The target is a C40 family peptidase from Limnobacter.

Target sequence: MTYWAIQYLNKPWVSGGVGPDAFDCWGFVRYIKRHHEGVELPVIAVDGNDPRAVLKAFRQHPELQRYEVLEKNPQPGDVVLMKHSKHPTHCGVWIDADGGGVLHCAQGSGVVFQTLHSLKATGWAGVLFYRLKPEFQKA

Starting minibinder: RIKFFGLEFTEEERNSPENIAKVMKIFAKKIKKVLKEEGEDLSDLSKEEKEKLYFFMFIIYRSAKLN

All structures and outcomes here come from computational prediction rather than measurement, and real binding may differ.

## Mutant 1: F58I

In helix 3 of the binder, F58 lay against target residues L81, P88, T89, H90 and C91. With the swap F58I, the mutant ranked worse than the reference, meaning the best design to that point, here the starting one. Isoleucine reached only P88 and T89, probably because it is too short to fill the ring's space.

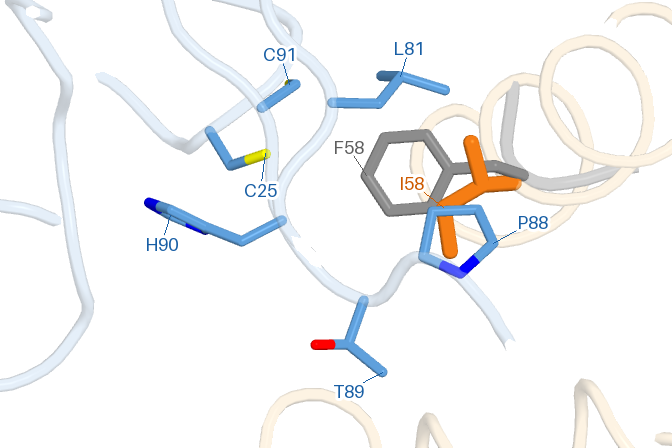
F58I near target L81, P88, T89, H90 and C91, with the old side chain gray, the new one orange and target residues blue. Only one of the repeated predictions is pictured each time, with dashes for its possible hydrogen bonds; the text goes by what most predictions agree on, which may be fewer bonds.

## Mutant 2: V34T and E51D

The binder's V34, in helix 2, touched target P51, R52 and L55. Its E51, in helix 3, formed a salt bridge with target K83, met L128 and made a backbone hydrogen bond to Y130. Swapping both left the ranking about the same. Threonine kept valine's neighbors, while the shorter aspartate lost the bridge and picked up target V69. That bridge appeared dispensable here.

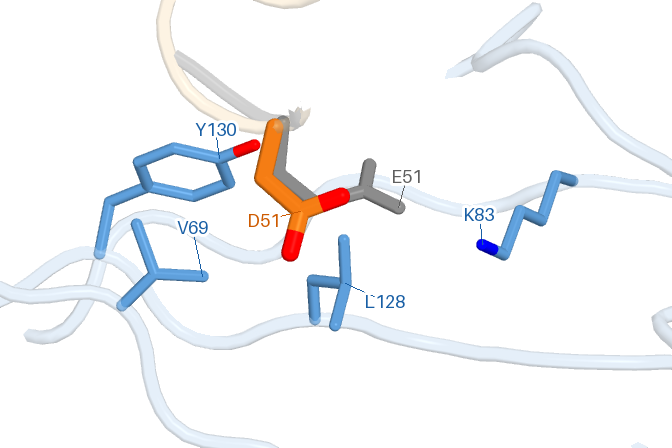
E51D among target V69, K83, L128 and Y130.

## Mutant 3: E12S and K25H

Binder residues E12 (helix 1) and K25 (helix 2) only grazed target Q107 and H87, respectively. This mutant ranked about level with the reference. Serine and histidine stayed just as peripheral, so there was probably little to gain or lose.

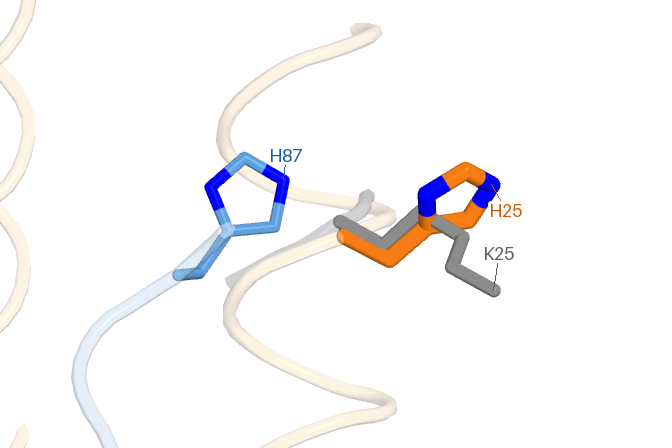
K25H beside target H87.

## Mutant 4: E11D and Y54E

E11 in binder helix 1 brushed target S15, and Y54 in helix 3 rested on target H87 and P88. The ranking hardly moved. D11 hydrogen-bonded to S15, and E54 gave up H87 for a salt bridge with target K83. Meanwhile the binder's E51 lost its bridge to that lysine and R62 lost its bridge to target D24, so gains and losses may have cancelled.

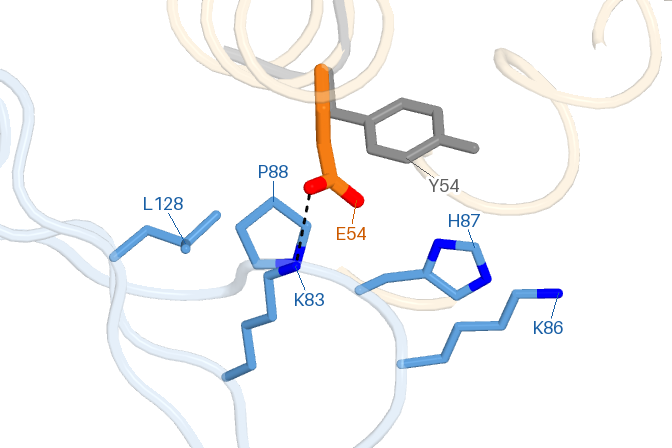
Y54E with target K83, H87 and P88.

## Mutant 5: N15Y and I20F

The binder's N15, in helix 1, touched target W13 and hydrogen-bonded to S15, while I20 in helix 2 leaned on target T89. Making both aromatic produced no clear change in rank. Y15 moved its hydrogen bond to target D24, and F20 added target P88. Binder L35's helix neighbors I31 and V34 lost some contacts, perhaps offsetting these additions.

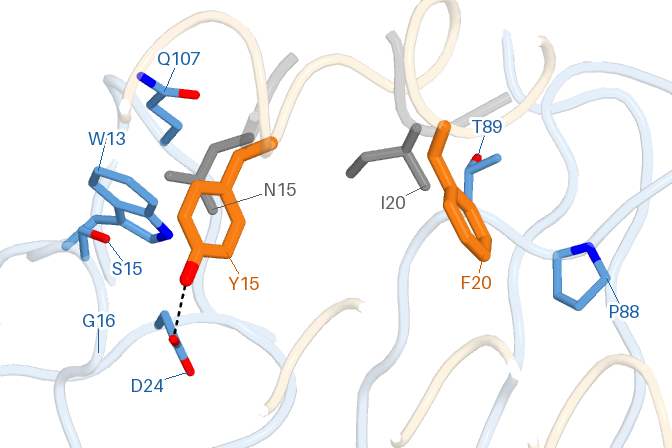
N15Y and I20F near target W13, S15, D24, P88 and T89.

## Mutant 6: K25G and L66S

Binder K25 only skimmed target H87, and L66, in the binder's tail, had no lasting partner. The pair of swaps ranked much like the reference. Neither replacement engaged the target further, suggesting that these side chains contributed little.

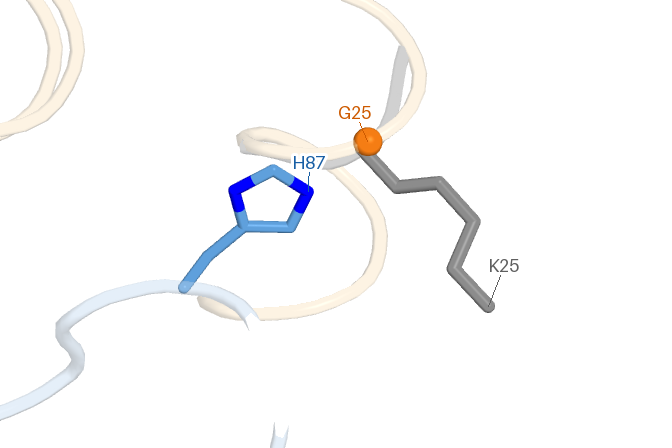
K25G next to target H87.

## Mutant 7: P17E and S63T

P17 in binder helix 2 sat against target H84, and S63 in helix 3 made glancing contact with target W26. The mutant ranked better and became the reference, carrying both swaps forward. Glutamate kept H84, reached target W124 and T89, and hydrogen-bonded to the latter, something proline's side chain cannot do. T63 remained marginal, making P17E the likelier contributor, though it was not tested alone.

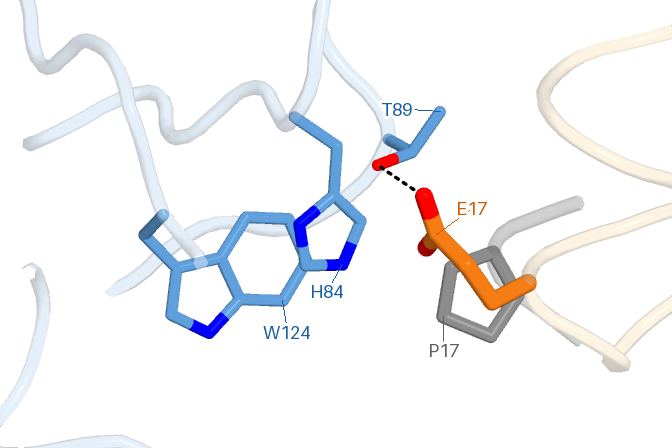
P17E with target H84, T89 and W124.

## Mutant 8: E17R and L53Q

The binder's new E17 touched target H84, T89 and W124, and L53 in helix 3 met the target's F58. Together these swaps ranked far worse. Arginine lost H84 and T89, keeping W124 and making a backbone hydrogen bond with target Q107. Glutamine still met the target's F58, but with a polar group. Either the lost T89 bond or the poorer match to an aromatic ring could have been responsible.

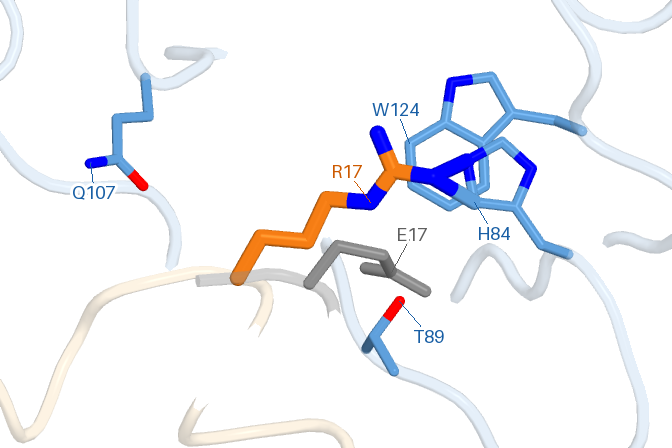
E17R near target H84, T89, Q107 and W124.

## Mutant 9: I31L

I31 in binder helix 2 nestled against target P51, V54 and L55. Leucine there ranked better, and this mutant became the reference. L31 itself retained only L55, but the binder's F5 and F27 gained target P51, and its K52 gained target L64. Leucine suits helices better than isoleucine and may have let its neighbors settle more snugly.

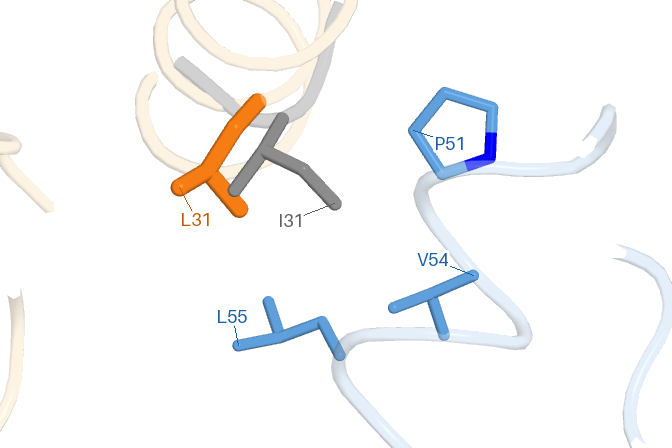
I31L beside target P51, V54 and L55.

## Mutant 10: L53R

Binder L53 lay on the ring of the target's F58. Changing it alone to arginine gave a mutant that ranked worse. R53 kept that contact and added target L64, while the binder's F5 lost its hold on target N49. A charge probably sat poorly on this hydrophobic patch, which would also fit the earlier glutamine result.

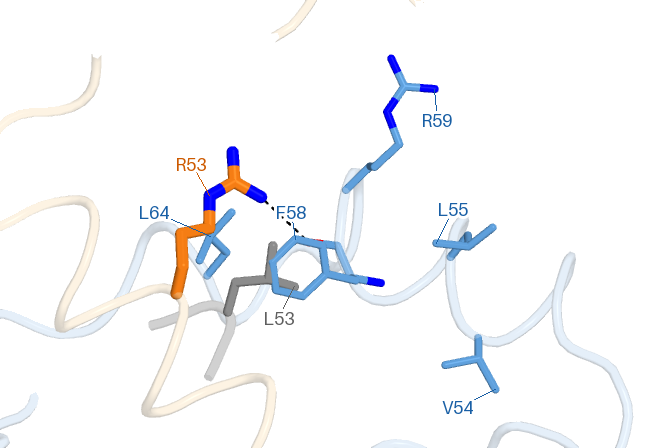
L53R near target F58 and L64.

## Mutant 11: L7F and R62Y

L7, in the binder's second strand, had no consistent target contact. R62 in helix 3 formed a salt bridge with target D24 and lay against W26. The result ranked far worse than the reference. F7 stayed clear of the target, and Y62 touched target D24, C25 and W26 but could not pair charges. The missing positive charge was a plausible cause, although F7 could have disturbed the binder's fold.

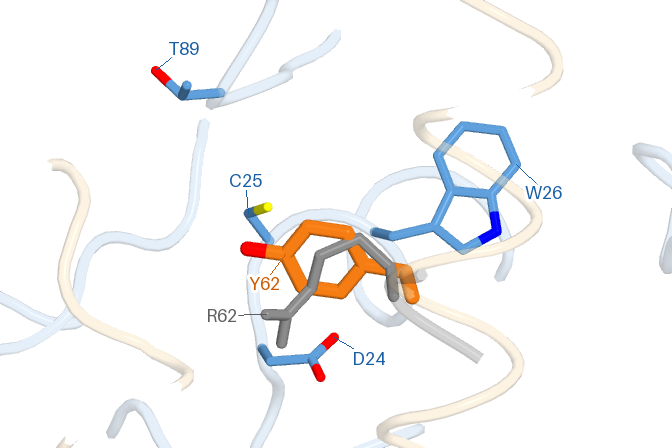
R62Y with target D24, C25 and W26.

## Mutant 12: M57Y and F58I

In binder helix 3, M57 touched target G48 and V54, while F58 lay along the target stretch from P88 to C91. This combination ranked worse. Tyrosine kept methionine's partners and added a hydrogen bond to the G48 backbone, but isoleucine again fell short of H90 and C91. Since F58I had already hurt on its own, it was the likelier cause.

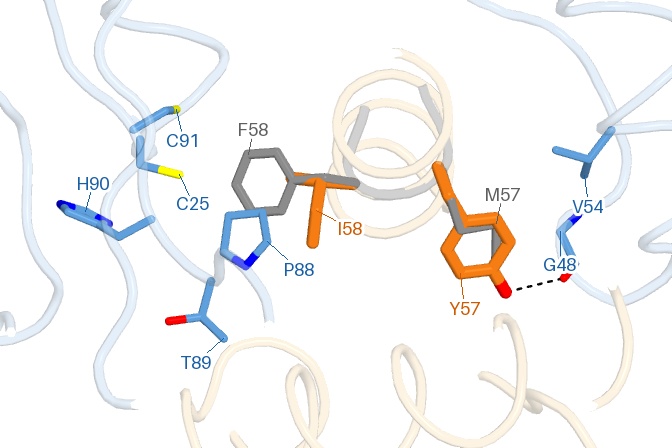
M57Y and F58I near target G48, V54, P88, T89, H90 and C91.

## Mutant 13: S43D and M57Y

S43, in the binder loop before helix 3, had no regular target partner, and M57 lay against target G48 and V54. This mutant ranked better, and both swaps passed into the reference. D43 made no stable contact either, whereas Y57 again hydrogen-bonded to the G48 backbone. Tyrosine's mix of a broad ring and a hydroxyl probably suited this spot, though an indirect effect of D43 could not be excluded.

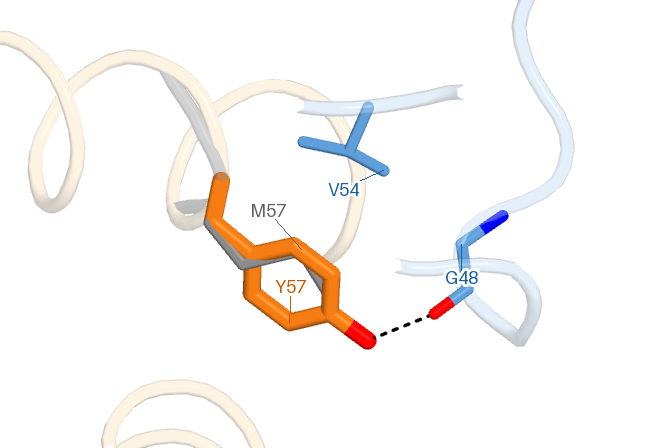
M57Y beside target G48 and V54.

## Mutant 14: N15W

Binder N15 touched target W13 and hydrogen-bonded to S15. With tryptophan in its place, the design ranked worse. W15 preserved both interactions, but the binder's R62 lost its salt bridge to target D24. The bulky ring may have crowded this corner, though the local contacts did not explain the drop.

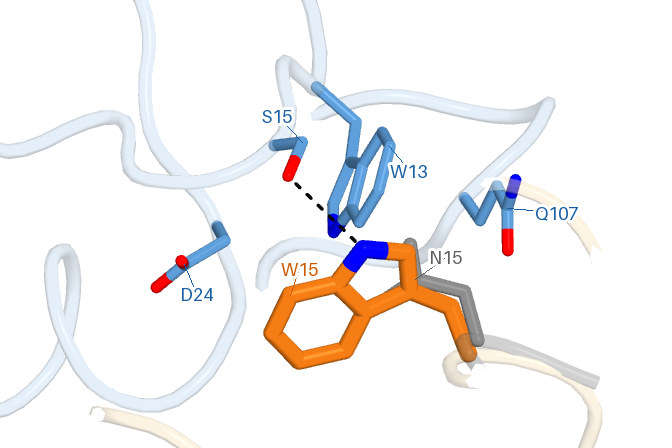
N15W near target W13, S15 and D24.

## Mutant 15: F5D and E51D

F5, in the loop between the binder's strands, rested on target N49 and made a backbone hydrogen bond to it. Binder E51 bridged to target K83. Replacing both with aspartate ranked far worse. D5 came away from the target, neighboring K3 lost its own backbone bond to N49, and D51 again dropped the bridge. E51D had been tolerated alongside V34T, so suspicion fell mainly on F5D.

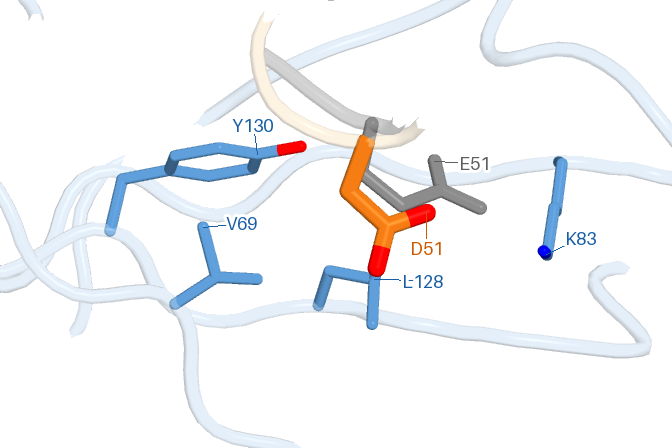
E51D with target V69, K83, L128 and Y130.

## Mutant 16: F5Y

This swap added a hydroxyl to binder F5, whose ring sat against target N49. The ranking was essentially unchanged. Y5 kept the N49 interactions and hydrogen-bonded to the backbone of target G48. Keeping a ring seemed to matter more than adding that bond.

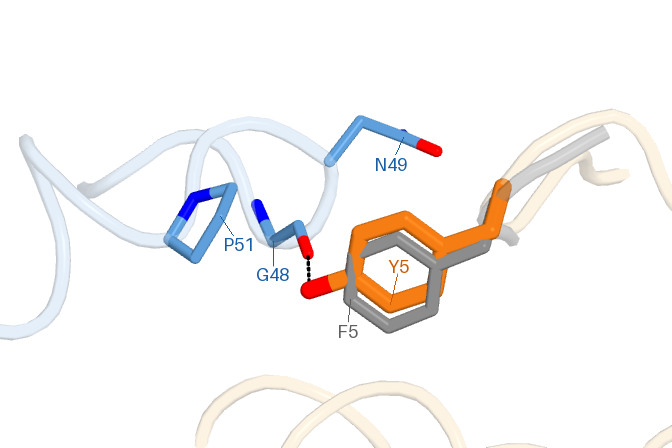
F5Y near target G48, N49 and P51.

## Mutant 17: K52R and F58Y

K52 in binder helix 3 touched target F58, L64 and V69, and hydrogen-bonded to the backbones of L64 and Y67, close to the like-charged K133. The binder's own F58 lay against target L81 and P88 through C91. These two conservative swaps ranked worse. Both replacements kept the old contacts, and arginine added target Q65, leaving no obvious explanation. A poorly accommodated hydroxyl or a bulkier cation near K133 might have been at fault.

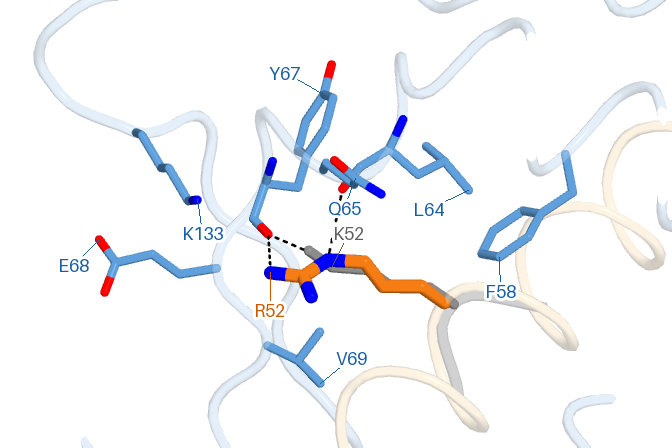
K52R among target F58, L64, Q65, Y67, V69 and K133.

## Mutant 18: N15Y

Binder N15, with its W13 contact and S15 hydrogen bond on the target, was now changed to tyrosine alone. The mutant ranked worse. Y15 touched target W13, S15 and G16 but made no hydrogen bond. Large rings seemed a poor fit here, given the tryptophan result. The earlier neutral N15Y mutant had differed in carrying I20F, in its background, and in bonding to target D24.

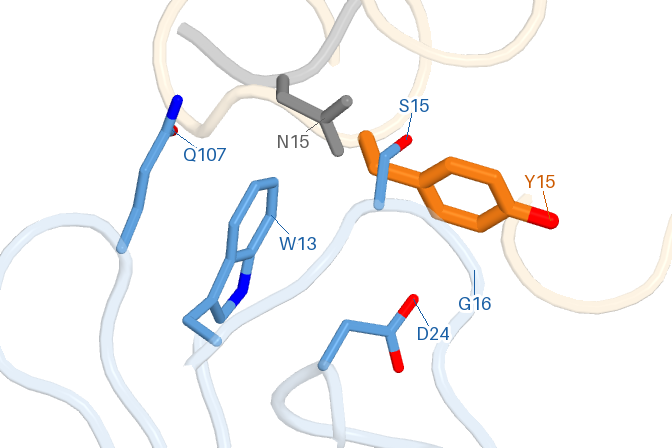
N15Y beside target W13, S15 and G16.

## Mutant 19: E17F and M24Y

In binder helix 2, E17 touched target H84 and W124 and hydrogen-bonded to T89, while M24 lay on target H87 and P88. Aromatics at both positions ranked worse. F17 added target H90 but lost the T89 bond, and Y24 bonded to the P88 backbone. Salt bridges to target D24 and, from binder E38, to target R52 also disappeared. The lost polar interactions may have outweighed the extra surface, but neither swap was isolated.

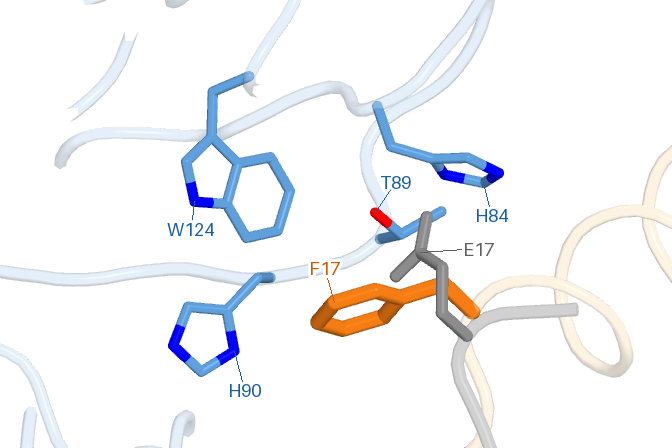
E17F with target H84, T89, H90 and W124.

## What the predictions favor

The best design was mutant 13, which carried P17E, I31L, S43D, M57Y and S63T. It ranked far better than the start, and its interface was predicted with confidence.

Final sequence: RIKFFGLEFTEEERNSEENIAKVMKIFAKKLKKVLKEEGEDLDDLSKEEKEKLYFFYFIIYRTAKLN

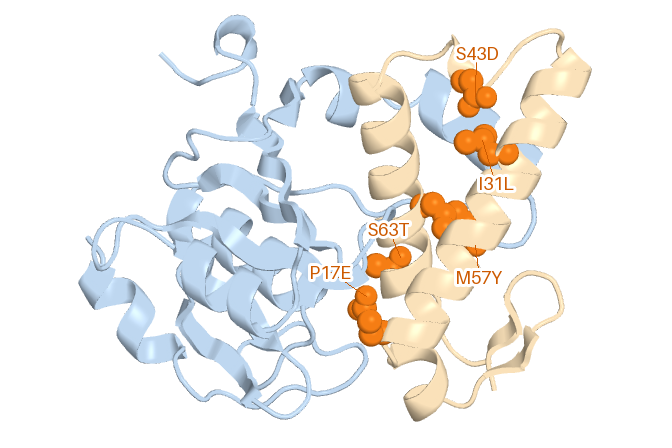
The final complex, with the target pale blue, the binder pale orange and side chains that differ from the start as orange spheres.

The predictions favor a largely hydrophobic binder helix 3. That means phenylalanine at 58 against target L81 and P88 through C91, leucine at 53 on the target's F58, and probably tyrosine at 57 to reach the target's G48 backbone. Binder F55, F56, I59 and I60 completed this face in the models but were never varied.

Around that core, the modelled preferences are leucine at binder position 31 against target L55, an aromatic ring at 5 beside target N49, and asparagine at 15 near target S15. Glutamate at 17, bonding to target T89, and arginine at 62, paired with target D24, also look favorable, although both were changed only alongside other swaps. The binder's untested E37, E38 and E40 complemented target R52 and R59.

The changes to avoid, by these predictions, are shrinking binder position 58, putting a charged or polar group at 53, enlarging 15 and, with less certainty, removing the ring at 5 or the acid at 17. Peripheral binder positions such as 12, 25 and 66 offered little, and extra contacts alone did not reliably improve the ranking.